# Reshaping an antibody against a Treponema HMA domain-containing protein

Target, the HMA domain-containing protein: MEQKIYVAGMTGSEDEQKTAAAVSAVAGVKRCVVNFEKAQVFVDYDENTADIEKTIRDAISSCGFDVLG

Starting antibody Fv: VH: QVQLQQSGAELAKPGASVNLSCKASGYTFTDYAMHWVKQRPGQGLEWIGYILPRPDFISYNQQFKDKATLTADKSSSTAYMQLSRLTYEDSSVYYCARLNFDNYEKKEYEDVWGTGTTVTVSS VL: DVLMTQIPLSLPVSLGDQASISCRSSQNLSDSGGFTYLEWYLQKPGQSPKLLIYKVSNRASGVPDRFSGSGSGTDFTLKISRVEAEDLGVYYCFQDFGLEDTFGSGTKLEIK

In silico complex, binder last:
Amino acid sequence: MEQKIYVAGMTGSEDEQKTAAAVSAVAGVKRCVVNFEKAQVFVDYDENTADIEKTIRDAISSCGFDVLG
Amino acid sequence: QVQLQQSGAELAKPGASVNLSCKASGYTFTDYAMHWVKQRPGQGLEWIGYILPRPDFISYNQQFKDKATLTADKSSSTAYMQLSRLTYEDSSVYYCARLNFDNYEKKEYEDVWGTGTTVTVSS
Amino acid sequence: DVLMTQIPLSLPVSLGDQASISCRSSQNLSDSGGFTYLEWYLQKPGQSPKLLIYKVSNRASGVPDRFSGSGSGTDFTLKISRVEAEDLGVYYCFQDFGLEDTFGSGTKLEIK
């Protein structure tokens, strides 16, 4: 399942890499692309993994960024 | 239930500025991007940009970054677009829209559009 | 910057015809981690645009199954299996992945 998440507060490629690493470490995430210049995270994940949408959002928030929606 | 109410038609002279508004109701304004779209008479759609009202992040089409200024007022749930240094080419209908929204809780992908604001630039 | 080009610009049809509208992007939309946020919108006369298809091939809520989207890379297609009067208007493709979102040039579906 593919989703786009708006994520504000990232200011460079280091923040992108940190966010991408945190999201990719979530069990059930297949792939992730982060674009700080558009404040976007794209994620493909196994929708059958319990609470995966919340876990992805929590992982992003733990990096110190604002997750919208 | 979800509505975007746009301000009324604008008549302006070349060189002036106008401020267009888009008032959101029926959802949490600060949780979603607000897009702005231009349509010249009889022409196609041009994407101007979007604003995230929290924390005021803005993405512009580069062709519009010196023309349009996007802002948001969280207390009134209203998005604004100022168009500066107007020319005849700015005569258009301008839409606000909540686009490209993955509602993962409802498993829906949604769009909501305003009805548009006509701007006419005439001497 | 991603340029979206639609073919044809005008598509005259008779009711009940099949219709096919092409959208081409100046960049491969699936190379950026394989995410393809390619959408189709219909603008009926006198109305605001409305979403038909999202993520290349998914129909939005309430969209009839005579509408189908397909494609990958730089080439995308919207098909209408049997055109009805309510389908008339201007169709736009839209991409939302690069640095800028971009609408296609538009295709007017009209009665010949």

The site was mostly strand, including target Glu2, Lys4, Tyr6, Val33 and Phe42. Around it lay the target's Lys38 loop, a helix bearing Glu53 and Arg57, and the Asp66 to Gly69 tail. Numbering is sequential along each chain.

All structures and binding outcomes were computed, not measured. Each variant was built on the baseline, the best design so far.

## 1. Heavy 33 and 55, light 37

The swaps were heavy p.Ala33Pro and p.Pro55Asn, against target Tyr6 and Ala8 respectively, and light p.Tyr37Phe. The light tyrosine had hydrogen-bonded to the backbone of target Gln3 and Lys4.

The model predicted improved binding, and this variant became the baseline. Both heavy positions kept their partners. Light Phe37 gave up the hydrogen bonds but lay against target Glu2, Gln3, Lys4 and Phe42, suggesting that the hydroxyl was dispensable.

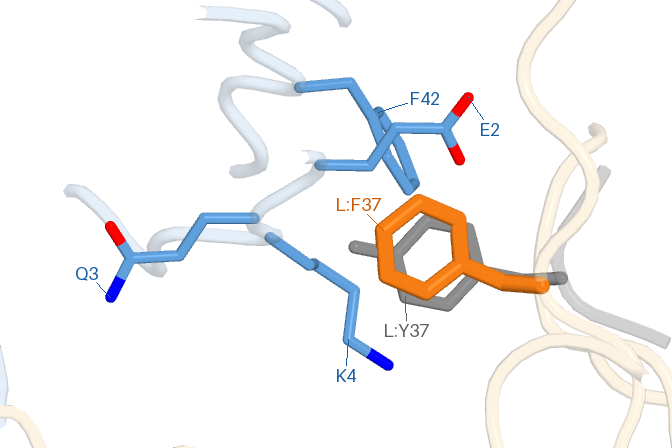
Light p.Tyr37Phe, old side chain gray and new orange, with target Glu2, Gln3, Lys4 and Phe42 in blue. Throughout, dashed lines are the polar contacts of just the one model drawn; the text goes by what most predictions agree on, which may be fewer bonds.

## 2. Heavy 33, light 34 and 35

Heavy p.Pro33Ala, beside target Tyr6, accompanied light p.Gly34Val and p.Phe35Asn. Light Phe35 had covered target Glu2, Arg31, Val33 and Phe42 through Asp44.

These changes hurt predicted binding. Light Asn35 hydrogen-bonded to target Glu2 and Arg31, and light Val34 reached target Val33 and Phe42, but together they probably could not replace the broad aromatic face.

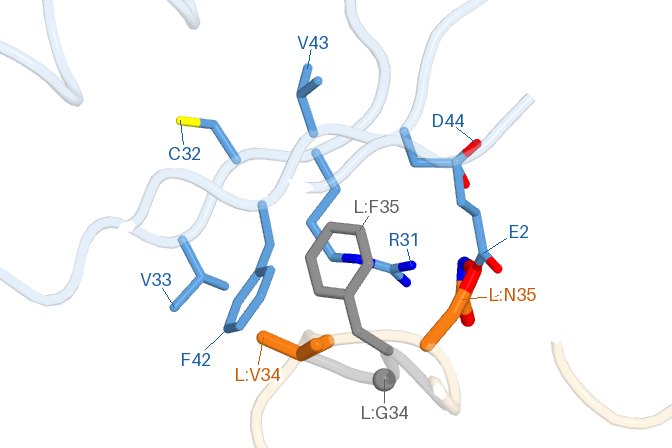
Light p.Phe35Asn and p.Gly34Val with target Glu2, Arg31, Val33 and Phe42.

## 3. Heavy 103 and 105, light 99

Heavy p.Asn103Ser and p.Glu105Tyr replaced residues without stable target contacts. Light p.Leu99Ser replaced one that grazed target Asn35, Glu37 and Lys38.

Predicted binding showed no clear movement, so the baseline stayed. The new heavy residues only brushed target Gly69, and light Ser99 target Lys38, perhaps too lightly to matter.

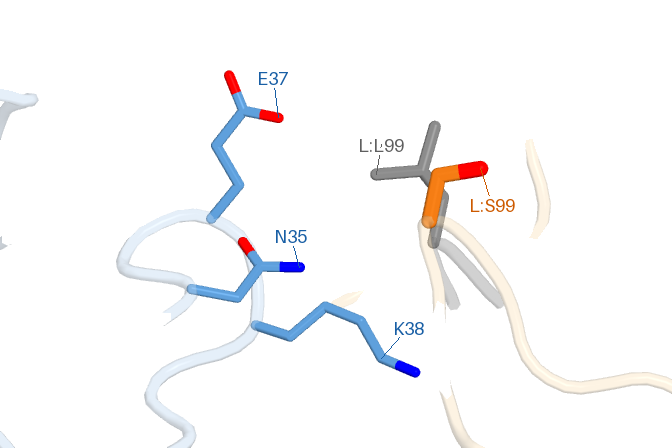
Light p.Leu99Ser with target Asn35, Glu37 and Lys38.

## 4. Light 37, 55 and 99

This variant combined light p.Phe37Asn, p.Lys55His and p.Leu99Gln. The ring had rested on the target's first strand, where the lysine hydrogen-bonded to the Glu2 backbone.

The modelled hold was looser. Light Asn37 retained only target Phe42, and light His55 lost the backbone bond. Reduced contact with that strand probably outweighed gains such as a bond from light Gln99 to target Glu37.

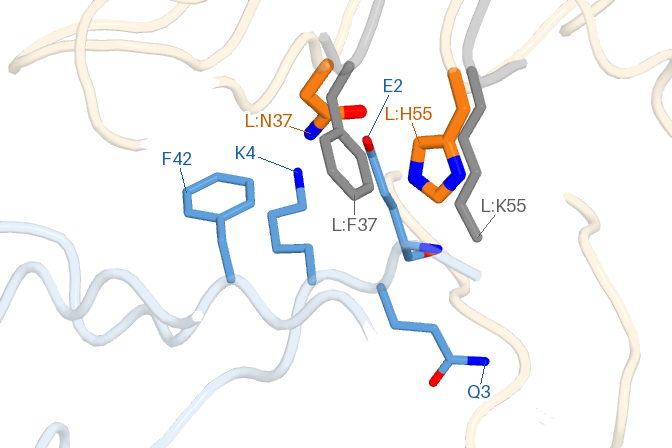
Light p.Phe37Asn and p.Lys55His with target Glu2, Gln3, Lys4 and Phe42.

## 5. Heavy 30, 52 and 55

Heavy p.Thr30Asp and p.Leu52Tyr altered neighbors of target Leu68, while heavy p.Asn55Asp altered a contact with target Ala8.

The model returned greatly impaired binding. Heavy Asp55 sat near target Asp66, suggesting charge repulsion, and heavy Arg54 lost contact with that target residue. Heavy Tyr52 gained a bond to the target Gly69 backbone, but heavy Asp31 lost one.

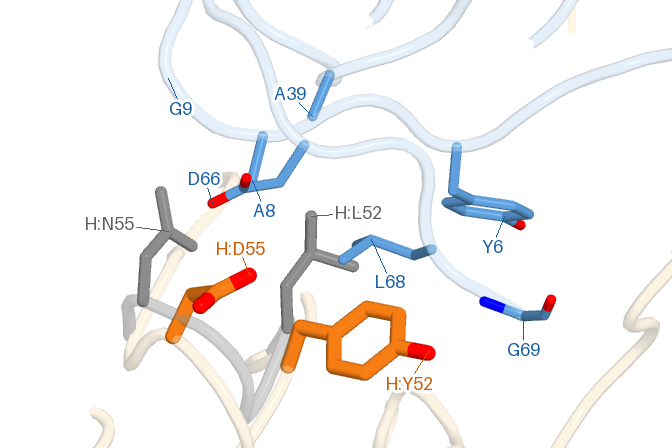
Heavy p.Leu52Tyr and p.Asn55Asp with target Ala8, Asp66, Leu68 and Gly69.

## 6. Light 35, 36 and 55

Light p.Phe35Val, p.Thr36Arg and p.Lys55His replaced three neighbors of target Glu2: the covering ring, a marginal threonine and the backbone-bonded lysine.

The swaps were predicted to hurt binding. Light Val35 reached only target Val33 and Phe42, light Arg36 found no lasting partner, and light His55 lacked the bond. Valine was hydrophobic but probably too small for this patch.

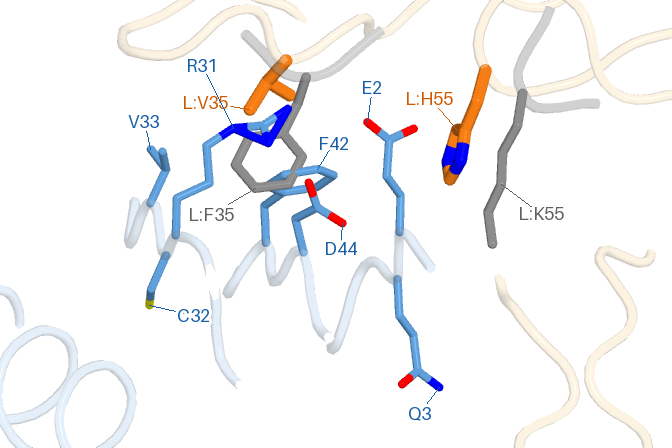
Light p.Phe35Val and p.Lys55His with target Glu2, Val33 and Phe42.

## 7. Heavy 103 and 105, light 97

Heavy p.Asn103Ser and p.Glu105Tyr, at two unengaged positions, returned with light p.Phe97Ile, which removed a ring touching target Phe42.

Predicted binding moved upward, and all three entered the baseline. The new residues made only glancing contacts, although the backbones of light Gly34 and Thr36 gained bonds to target Arg31 and Glu2. The benefit may have been indirect.

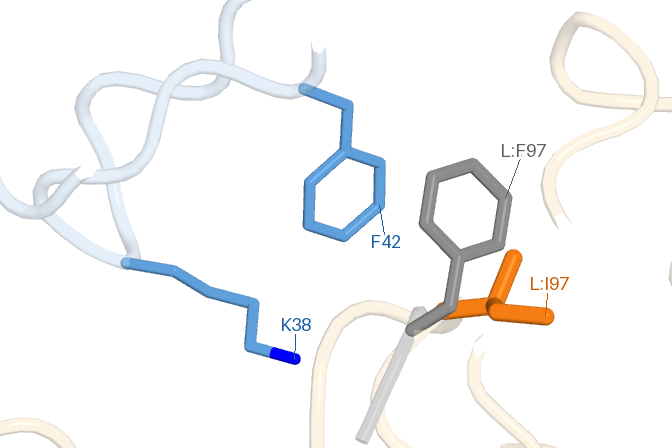
Light p.Phe97Ile with target Lys38 and Phe42.

## 8. Heavy 99 and 102, light 97

Heavy p.Leu99Phe and p.Asp102Glu accompanied the reversion light p.Ile97Phe. Of the old residues, only heavy Asp102 had made substantial contact, with target Gln3.

The computed hold was tighter, giving a new baseline. Heavy Glu102 still met target Gln3, and neither new phenylalanine engaged appreciably. However, heavy Phe101 gained target Leu68, and heavy Ser103 bonded to the target Gly69 backbone. Their loop may have settled against the tail, though no single swap could be credited.

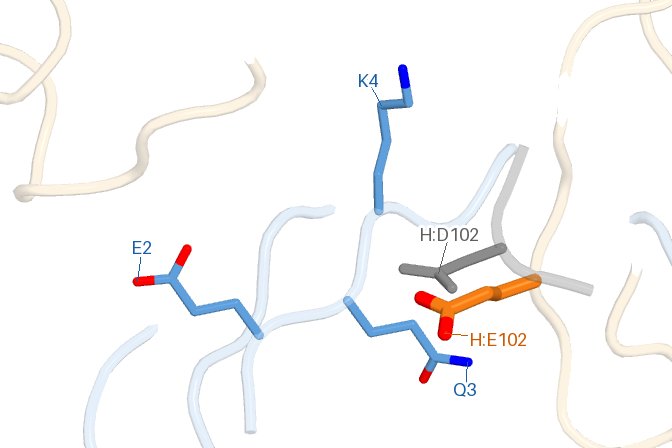
Heavy p.Asp102Glu with target Glu2, Gln3 and Lys4.

## 9. Heavy 103, light 35 and 55

Heavy p.Ser103Asn and light p.Lys55Arg replaced residues bonded to the backbone of target Gly69 and Glu2 respectively. Light p.Phe35Ile removed the broadly contacting ring.

The model indicated severely impaired binding. Heavy Asn103 disengaged, and light Ile35 covered only target Val33 and Phe42. A salt bridge from light Arg55 to target Glu2 apparently could not compensate.

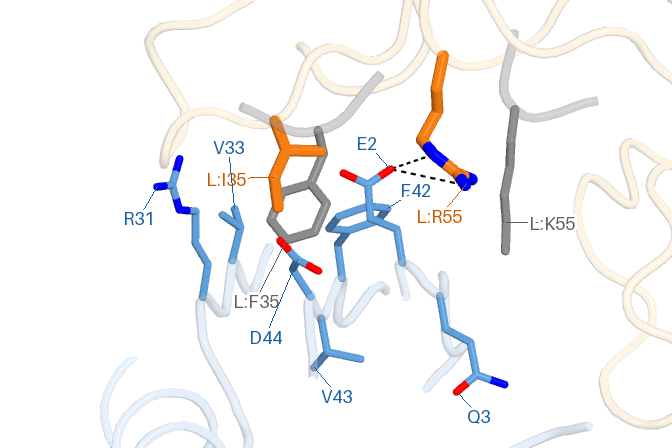
Light p.Phe35Ile and p.Lys55Arg with target Glu2, Val33 and Phe42.

## 10. Heavy 54 and 106, light 99

The swaps were heavy p.Arg54Lys, heavy p.Lys106Asn and light p.Leu99Ile. The arginine had formed a salt bridge with target Asp66, and heavy Lys106 had touched target Gly69.

The combination hurt modelled binding. Both heavy positions kept their packing, but the salt bridge disappeared. Lysine may have lacked the reach of arginine's forked tip.

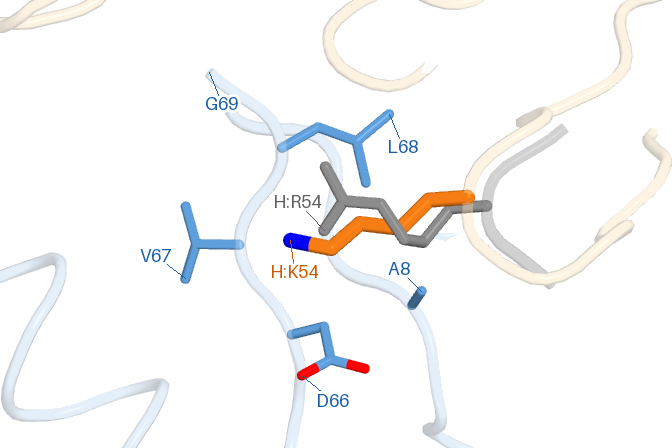
Heavy p.Arg54Lys with target Asp66 and Leu68.

## 11. Heavy 33 and 103, light 35

Heavy p.Pro33Ala and p.Ser103Asn changed the partners of target Tyr6 and Gly69. Light p.Phe35Asp replaced the ring spanning target Glu2, Phe42 and Asp44.

Predicted binding fell steeply. The antibody could not be placed reliably, so new contacts were unknown. A carboxylate facing a partly hydrophobic patch with two acids was one plausible cause.

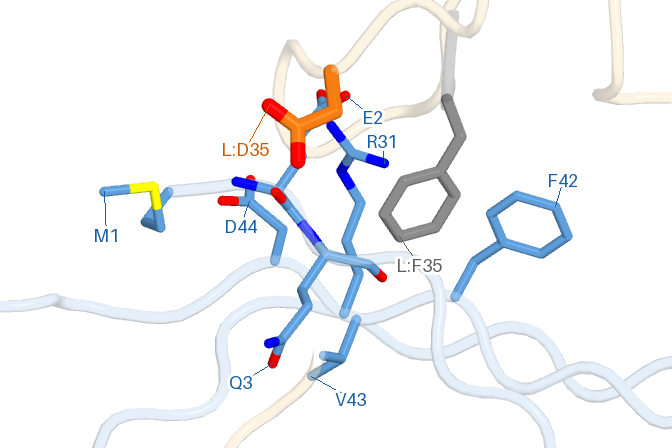
Light p.Phe35Asp, overlaid on the earlier design's pose, with target Glu2, Phe42 and Asp44.

## 12. Heavy 33 and 102, light 32

Heavy p.Pro33Ala and p.Glu102Asp altered contacts with target Tyr6 and Gln3, while light p.Ser32Asp changed an unengaged residue.

The model reported greatly impaired binding. Heavy Ala33 kept its partner, but heavy Asp102 merely skimmed target Lys4. Hydrogen bonds from heavy Ser103 to target Gly69 and light Asp96 to target Gln40 vanished. These losses did not clearly explain so large a drop.

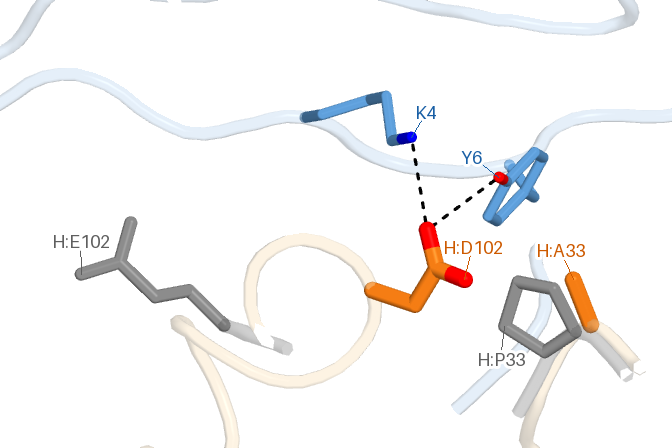
Heavy p.Glu102Asp and p.Pro33Ala with target Lys4 and Tyr6, the old binder overlaid on the new pose.

## 13. Heavy 102, light 35 and 98

Heavy p.Glu102His, beside target Gln3, joined light p.Phe35Trp, over target Phe42, and light p.Gly98Ser, whose glycine backbone had bonded to target Asn35.

The changes were computed to hurt binding. Light Trp35 preserved the ring's contacts, but light Ser98 bonded to target Lys38 instead, and heavy Ser103 lost its bond to the tail. The cost may therefore have arisen outside the aromatic patch.

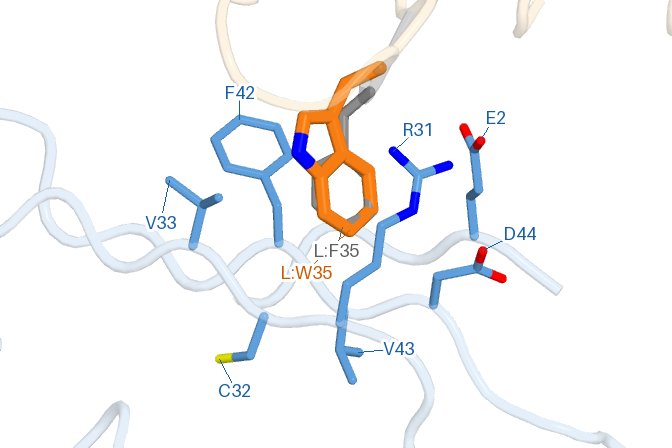
Light p.Phe35Trp with target Arg31, Cys32, Val33 and Phe42.

## 14. Heavy 102 and 103, light 33

Heavy p.Glu102Gly, heavy p.Ser103Asn and light p.Gly33Asn replaced partners of target Gln3, Gly69 and Arg31 respectively.

Expected binding moved sharply downward. Light Asn33 kept its backbone bond, but heavy Asn103 touched the tail without bonding, and light Asp96 lost its links to target Lys38 and Gln40. Glycine may also have made the heavy loop too flexible.

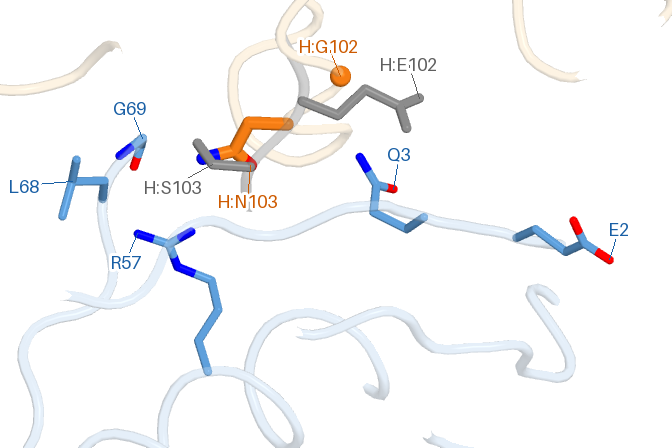
Heavy p.Ser103Asn and p.Glu102Gly with target Gln3 and Gly69.

## 15. Light 33, 35 and 96

Light p.Gly33Tyr and p.Phe35Trp altered two partners of target Arg31. Light p.Asp96Ser replaced an acid paired with target Lys4 and Lys38.

The predicted hold was neither clearly tighter nor looser, and the baseline remained. Light Tyr33 lost the glycine's backbone bond, but light Trp35 covered the patch. Light Ser96 hydrogen-bonded to both lysines, perhaps offsetting the lost salt bridges.

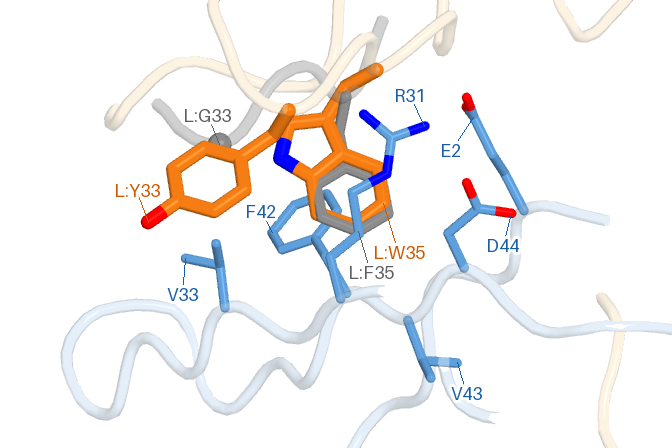
Light p.Phe35Trp and p.Gly33Tyr with target Arg31, Val33 and Phe42.

## The resulting design

The best design was variant 8: VH: QVQLQQSGAELAKPGASVNLSCKASGYTFTDYPMHWVKQRPGQGLEWIGYILPRNDFISYNQQFKDKATLTADKSSSTAYMQLSRLTYEDSSVYYCARFNFESYYKKEYEDVWGTGTTVTVSS VL: DVLMTQIPLSLPVSLGDQASISCRSSQNLSDSGGFTFLEWYLQKPGQSPKLLIYKVSNRASGVPDRFSGSGSGTDFTLKISRVEAEDLGVYYCFQDFGLEDTFGSGTKLEIK

It carried heavy p.Ala33Pro, p.Pro55Asn, p.Leu99Phe, p.Asp102Glu, p.Asn103Ser and p.Glu105Tyr, plus light p.Tyr37Phe. Its predicted binding was far better than the start's, with a confidently modelled interface.

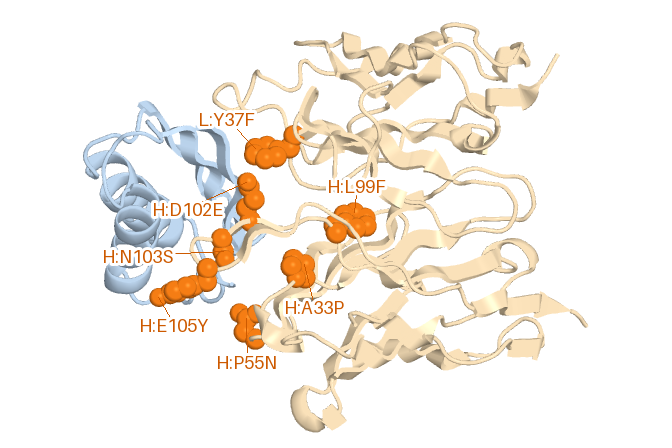
The final complex, target pale blue and binder pale orange, with side chains differing from the start as orange spheres.

## What the predictions favored

Because swaps came in groups, these preferences were inferred. On the target's strands, the predictions favored aromatic rings: phenylalanine at light 37, and phenylalanine or possibly tryptophan at light 35. Light Lys55 supplied a backbone bond, while heavy Pro33 and Tyr50 covered target Tyr6.

At the tail, they favored heavy Arg54 opposite target Asp66 and a small hydrogen-bond donor, serine, at heavy 103, with heavy Phe101 and Glu102 alongside. Light Asp96 and Asp101 complemented the target's lysines, although serine was tolerated at light 96 in one combination.

The predictions argued against nonaromatic residues at light 35, asparagine at light 37, an acid at heavy 55, and trading away the bonds of heavy Arg54, heavy Ser103 or light Lys55.